Researcher: The target is YceD, a 23S rRNA accumulation protein from Gammaproteobacteria, and the binder is an 81-residue helical minibinder.

The target sequence, possibly one domain of the protein, is: MKQLPEKVALDKAINGQRLYQGQIELCQMTRLVDMLADCEGVVEFSIQFERADRIPGKAQVKVKTNLPLICTISRKRYLMPVDIDSSIGFINDLAYEELLDVGMEASWFEDGYVNLPEIIEDELILIVPDVPFDETVTDGDDSDQQDDNDLPAQKENPFSVLESLKQDLK

The starting binder, our first reference, is: SLAEEFFAEVDELKEIMLRYIREQKEKGEYDPEEMMAVYDFFRRDVYRRAKFLRQMGEYEEAEKLFEHIYEAFREVREELQ

Predicted complex (target, then binder):
């Protein structure tokens, strides 16, 4: 297991278009493990730093792992597969948030440095469900899901509702 | 302070979502799967605020905000049932 640097000068990583990749043991992610059943496993990652036009910088972050969780229904340990491919925009002023590309996740940086293990851990923390549910526990009722022809294409894209509610917030 | 602004955003978002859910139920247009997607999106959005506080070094305020988000969104989730 290679150690991932905890203090990287953002401008150098961006200008060098640096790529960081490897594996981290799940147990090393102390904030994340409090949300899990245990800390067994490894996290595979890559972080590709890129130049950005309107913000201080960006990165493409890929994370693959299996998160051990306790199913709320069965009360049994299960593994939730995670395959993240996120575009992250680095900001140090809230005014930059409106300049992020659609779908880009904001990440704050202070004094020109970023912490790479924390970037990965934060992505995983954001994906952990409030109510873990092992989808393999459901048996016998797939026909009820398939019979619902009320599932129009609009349901797969709730973005218009999200945008409306987001505007009301601001 | 910035932390005070983030706490207020969570409270406002909770009230907006509760209002929207109740209005959809009154109209007979309530769709639980759509609202769970909206719920998850906004939960992640406000967790980003707690992440920002932590990245700024405001560790105590970040932890308080995480707990506040959890409580606020639990209320929304109870309304989703």
């Amino acid at each position: 297991m290679k150690q991932l640097p905890e203090k990287v000068a953002l401008d150098k990583a961006i200008n060098g278009q640096r790529l960081y990749q490897g594996q981290i043991e799940l147990c090393q992610m102390t904030r994340l493990v409090d949300m899990l059943a245990d800390c067994e496993g490894v996290v595979e990652f890559s972080i590709q730093f890129e130049r950005a036009d309107r913000i201080p910088g960006k990165a493409q972050v890929k994370v693959k792992t299996n998160l051990p969780l306790i199913c709320t229904i069965s009360r049994k340990r299960y593994l939730m597969p995670v395959d993240i491919d996120s575009s992250i925009g680095f900001i140090n002023d809230l005014a930059y948030e409106e300049l992020l590309d659609v779908g880009m996740e904001a990440s704050w940086f202070e004094d020109g440095y970023v912490n790479l293990p924390e970037i990965i851990e934060d992505e995983l923390i954001l994906i952990v469900p409030d109510v873990p549910f092992d989808e393999t526990v459901t048996d016998g009722d797939d026909s009820d899901q398939q019979d619902d022809n009320d599932l129009p294409a609009q349901k797969e894209n709730p973005f218009s509702v999200l945008e409306s509610l987001k505007q009301d917030l601001k | 302070s910035l932390a005070e602004e983030f706490f207020a955003e969570v409270d406002e978002l909770k009230e907006i979502m509760l209002r929207y859910i109740r209005e959809q139920k009154e109209k007979g247009e309530y769709d639980p799967e759509e609202m769970m997607a909206v719920y998850d999106f906004f939960r992640r959005d406000v967790y980003r605020r707690a992440k920002f506080l932590r990245q700024m070094g405001e560790y105590e305020e970040a932890e308080k905000l995480f707990e506040h988000i959890y409580e606020a969104f639990r209320e929304v989730r109870e309304e989703l049932q």

What is the site like?

Modeller: It combines a hydrophobic patch around target I91, L94 and W108, an acidic stretch including E97, E105, D122 and D130, and a helical segment bearing V161, L162, L165 and L169. Binder helix 2 makes most of the contacts. All structures and binding changes here are computed predictions, not laboratory measurements.

Researcher: What does K51Y/M56W do in helix 2?

Modeller: The design ranks far worse. In the reference, binder K51 forms a salt bridge with target E105, hydrogen-bonds to the A106 backbone and lies against D122, while binder M56 rests on target W108. The variant cannot be placed reliably. Lost charge or added bulk could be responsible, but the two substitutions are not separated.

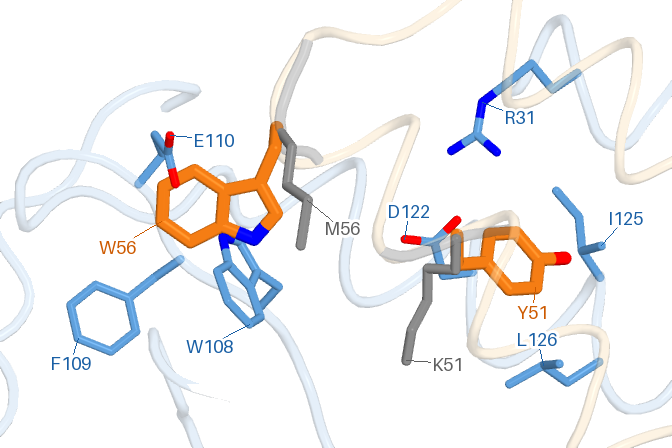
K51Y/M56W laid onto the reference pose near target W108 and D122, with old side chains gray, new ones orange and target residues blue. Throughout, dashed lines are the polar contacts of just the one model drawn; only those that persist from model to model count as bonds in the text.

Researcher: And K51E on its own?

Modeller: It is predicted to destabilize the complex greatly. No dependable pose emerges, but glutamate would put a negative charge where lysine meets target E105 and D122. A salt bridge probably gives way to repulsion.

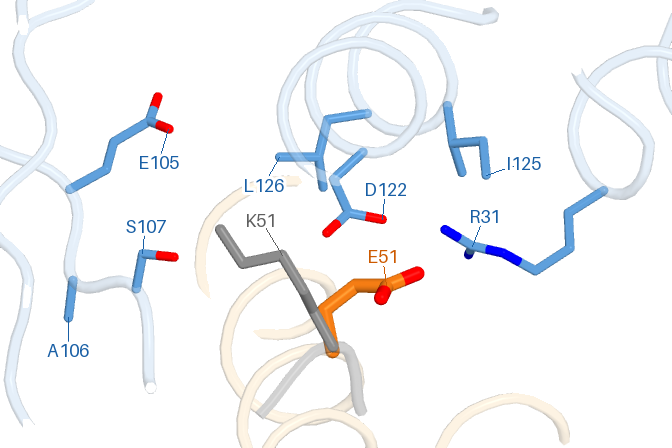
K51E near target E105, A106 and D122.

Researcher: How does E9M/Y39T fare?

Modeller: It ranks worse. Binder E9, in helix 1, only grazes target L169, whereas Y39, in helix 2, hydrogen-bonds to target D130. Threonine may be too short to keep that bond, although the new pose is uncertain and either substitution could contribute.

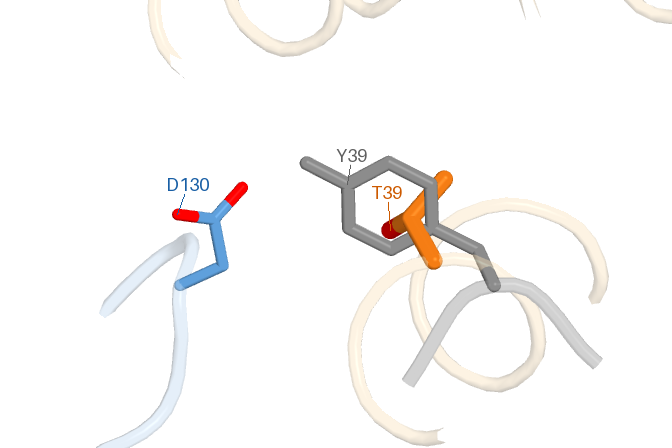
Y39T beside target D130.

Researcher: What about F52K?

Modeller: That is predicted to impair binding severely. Binder F52, in helix 2, nestles among target I91, L94, A106 and W108. The lysine variant has no convincing placement, presumably because a flexible, charged side chain is a poor replacement for an aromatic ring on this hydrophobic patch.

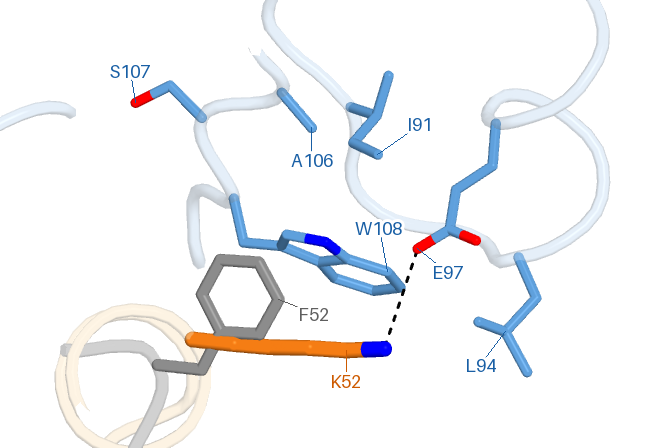
F52K with target I91, L94, A106 and W108.

Researcher: What happens with K51E/M56R?

Modeller: This design ranks worse than the reference. It alters the residues facing target E105 and W108, and its contacts are unresolved. The drop is smaller than with K51E alone, so arginine may partly offset the added negative charge, but that is only an inference.

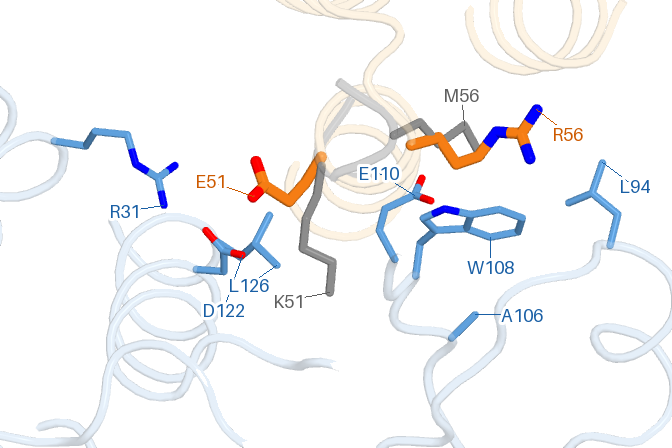
K51E/M56R near target A106, W108, E110 and D122.

Researcher: How does R48E compare?

Modeller: It is predicted to destabilize the complex sharply. Binder R48, also in helix 2, lies against target E105 and forms a salt bridge with it. Glutamate would set one acid against another, a plausible reason for the drop, though there is no trustworthy pose to confirm it.

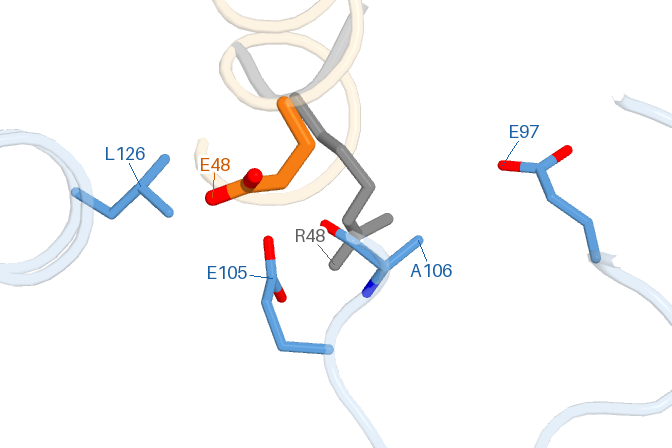
R48E laid onto the reference pose near target E97 and E105.

Researcher: And M56E?

Modeller: The substitution is predicted to impair binding. Methionine gives the binder a pliable, nonpolar surface against the ring of target W108. Where glutamate would sit is unclear, but a carboxylate is costly to shield from water and probably suits that ring less well.

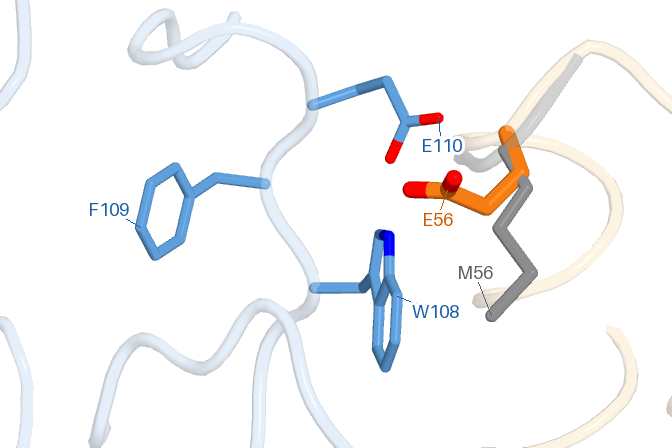
M56E laid onto the reference pose beside target W108, F109 and E110.

Researcher: What does E12W do in helix 1?

Modeller: The ranking is essentially unchanged, so the starting binder remains the reference. Binder E12 touches target L169, and tryptophan reaches K166 as well. However, the pose shifts, and binder L13, I16 and F41 lose contact with target L169, D168 and L162, respectively. The gain and losses may cancel.

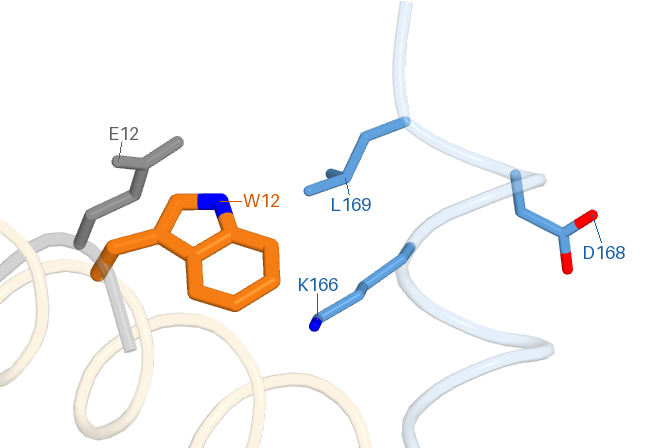
E12W with target K166, D168 and L169.

Researcher: What comes of combining F52K/M56E?

Modeller: The pair ranks far worse. Both binder residues originally cover target W108, with F52 extending across the neighboring hydrophobic surface. Making both charged leaves no reliable pose, in keeping with each single substitution.

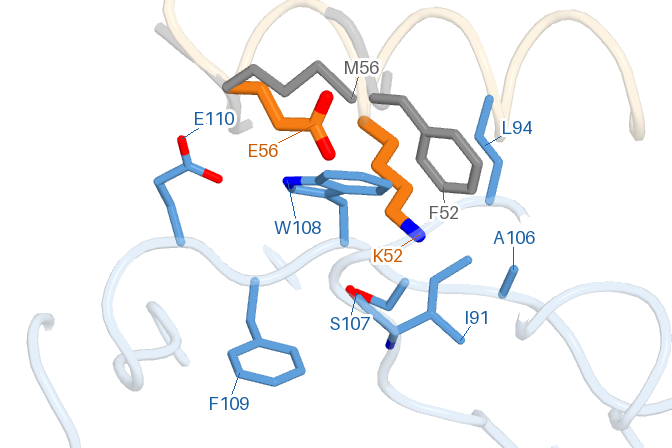
F52K/M56E laid onto the reference pose near target I91, L94 and W108.

Researcher: And R48V/M56V?

Modeller: Binding is predicted to be strongly impaired. Valine cannot reproduce the salt bridge from binder R48 to target E105, and it has less reach than methionine toward target W108. The variant's placement is uncertain, and the loss cannot be assigned to either substitution alone.

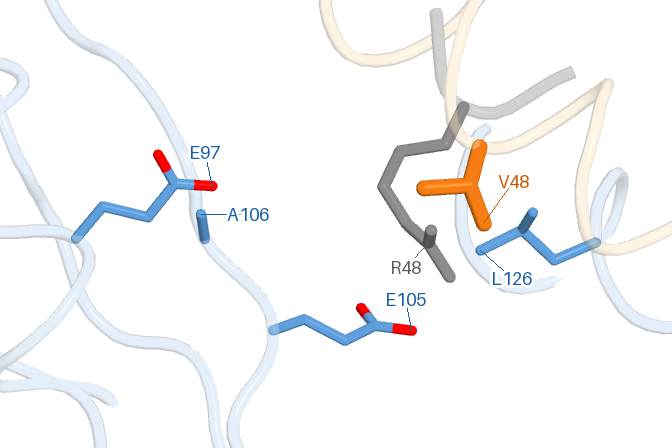
R48V near target E97, E105 and A106.

Researcher: How about E33R/R54Q, at opposite ends of helix 2?

Modeller: It ranks far worse. Binder E33 only brushes target L151. Binder R54 lies against target R31, despite their like charges, and forms a salt bridge with target E118. Losing that bridge is a reasonable suspect, but with paired substitutions and no settled pose, E33R cannot be excluded.

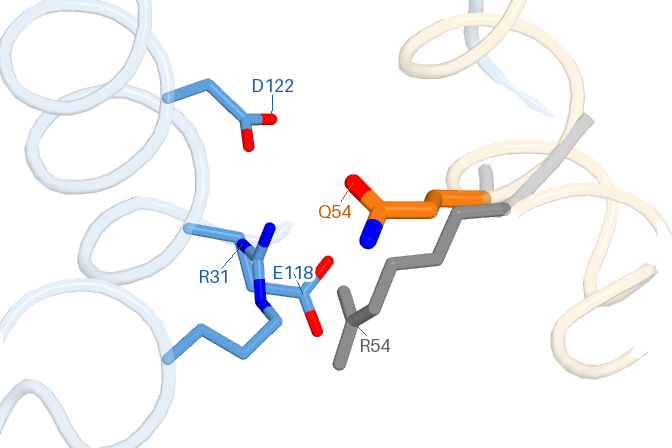
R54Q laid onto the reference pose near target R31, E118 and D122.

Researcher: What does F73I do in helix 3?

Modeller: It is predicted to stabilize the complex, and this design becomes the reference. Binder F73 has no persistent target contact, and isoleucine only skims target D130. Elsewhere, binder F41 gains contact with target F159, binder R44 settles against target L126, and binder Y47 hydrogen-bonds to target D122. Meanwhile, binder I16 loses target D168, and binder F42 loses target L162 and L165. The benefit seems indirect, perhaps because the smaller side chain lets the helices settle differently.

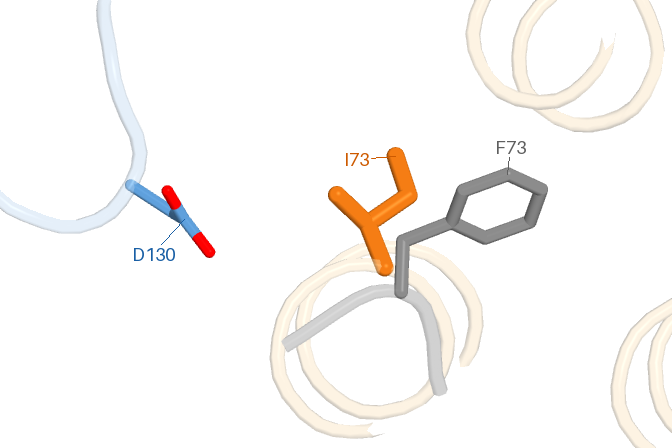
F73I near target D130, with the old binder laid onto the new pose.

Researcher: With F73I carried forward, what about Q55R/M56A?

Modeller: That design ranks far worse. Binder Q55, in helix 2, hydrogen-bonds to target S107 and the W108 backbone, and both Q55 and M56 lean on that tryptophan. Arginine may not fit the hydrogen-bond geometry, and alanine offers little packing surface. Neither effect is isolated, and the new arrangement is uncertain.

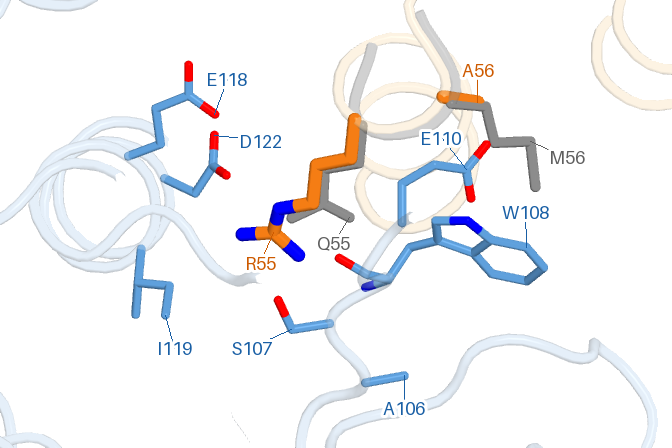
Q55R/M56A laid onto the reference pose near target S107, W108 and D122.

Researcher: And R54F?

Modeller: It is predicted to destabilize the complex markedly. In this reference, binder R54 still lies against target R31, but its salt bridge is with target D122. Phenylalanine yields no dependable pose. It would remove both the repulsion and the bridge, suggesting that pairing with a nearby acid outweighs the cost of neighboring R31.

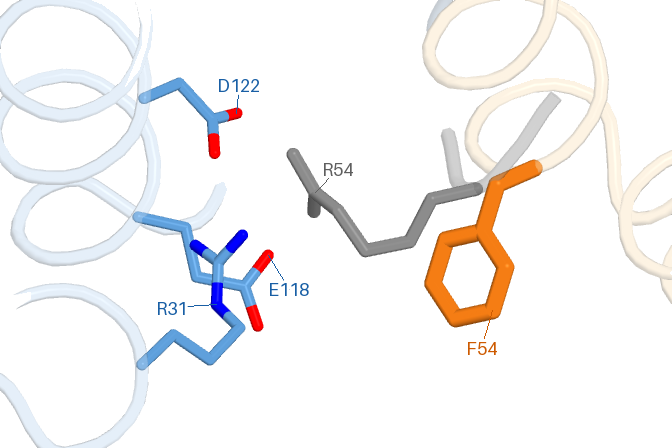
R54F with target R31, E118 and D122.

Researcher: How does D45E fare in helix 2?

Modeller: It ranks worse. Either acid forms a salt bridge with target K166, but with the longer one, binder Y47 loses its hydrogen bond to target D122 and its contact with I125. These changes need not be the cause, and the retained bridge does not explain the drop.

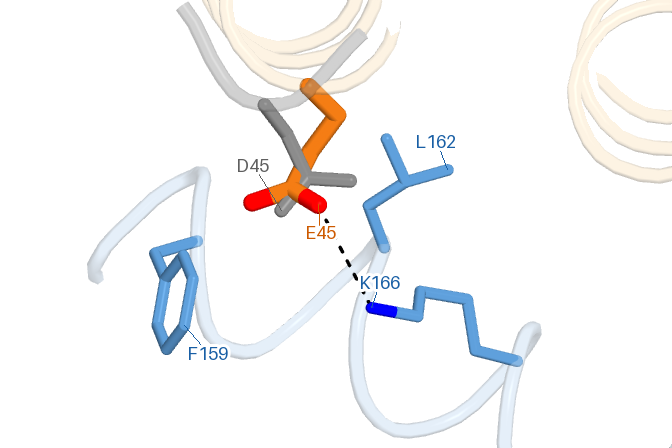
D45E near target F159, L162 and K166.

Researcher: What about Q24K/D45K?

Modeller: The pair is predicted to improve binding greatly, and both substitutions join F73I in the reference. Binder position 45 switches its salt bridge from target K166 to target E97. Binder F6 gains contact with target L94, and binder R43 gains packing and a salt bridge with target D130. Position 24, in helix 1, has no lasting target contact before or after.

The E97 bridge is an attractive explanation, but both substitutions add positive charge toward an acidic target, and neither is tested alone. Binder Y47 again loses target D122 and I125, so those contacts appear dispensable here.

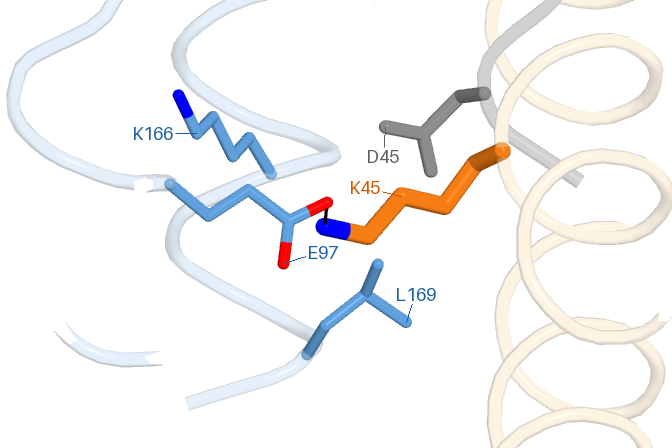
D45K with target E97, K166 and L169.

Researcher: What does I21V/Y70L do?

Modeller: It ranks about level with the reference and is not kept. Neither position, in binder helices 1 and 3 respectively, makes a steady target contact with either side chain. Binder V38 loses target V161, and binder Q55 loses a hydrogen bond to target D122, while a like-charge approach between binder E34 and target E156 disappears. These effects may balance.

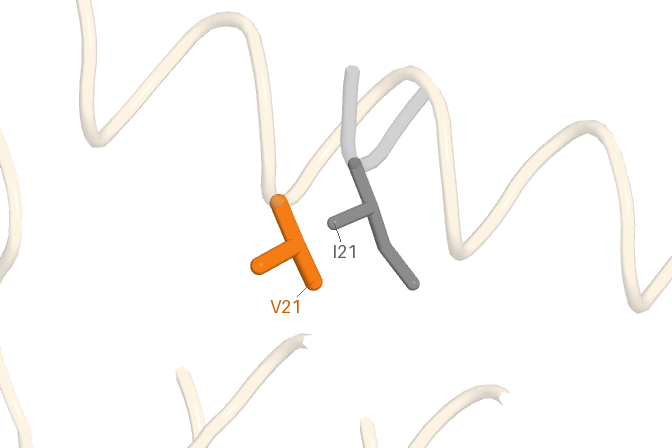
I21V, with no target residue close enough to be drawn.

Researcher: And I21V alone?

Modeller: Predicted binding stays about the same, and the reference stands. Neither isoleucine nor valine engages the target consistently, so trimming this side chain seems to matter little. By comparison with the paired design, Y70L also looks roughly neutral.

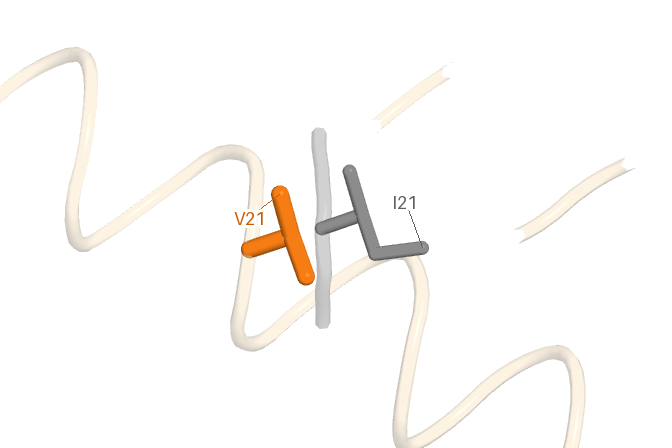
I21V alone, with no target residue near enough to show.

Researcher: Which design is best overall?

Modeller: The one carrying Q24K/D45K/F73I ranks far better than the start and has a confidently predicted interface, although whether it really binds is unknown.

Its sequence is: SLAEEFFAEVDELKEIMLRYIREKKEKGEYDPEEMMAVYDFFRRKVYRRAKFLRQMGEYEEAEKLFEHIYEAIREVREELQ

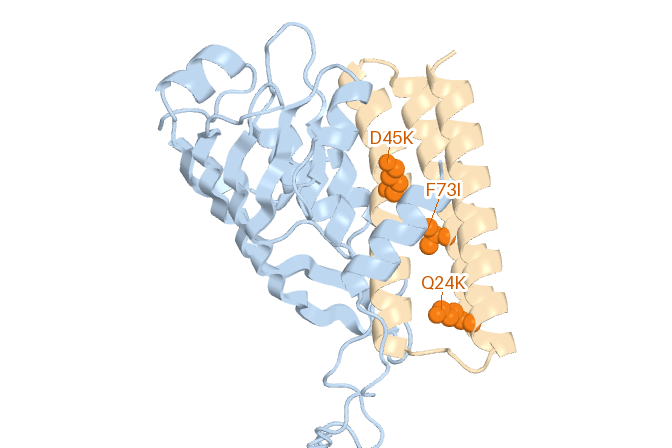
The whole final complex, with the target pale blue, the binder pale orange and the Q24K/D45K/F73I side chains as orange spheres.

Researcher: What does this target want from a binder?

Modeller: The predictions favor a positively charged helix 2 along the target's acids. In the final model, binder R43 pairs with target D130, binder K45, R48 and R49 with target E97, and binder R48 and K51 with target E105. Single substitutions support keeping R48 and K51, as well as R54, whose salt bridge varies between models and is absent from the final one.

They also favor an aromatic ring at binder position 52 on the target's I91, L94 and W108 patch, with a long nonpolar side chain at 56 beside it. Binder Q55 and Y39 supply hydrogen bonds, though their importance is not isolated, and binder I16, Y20, V38 and F41 cover the target's hydrophobic residues from V161 to L169. At the interface edge, isoleucine is preferred to phenylalanine at binder position 73, and lysines at 24 and 45 are favored as a pair.

The predictions argue against acids at binder positions 48, 51 and 56, glutamate at 45, lysine at 52 and phenylalanine at 54. Positive charge appears to suit the acidic stretch, provided the hydrophobic patch keeps its nonpolar partners.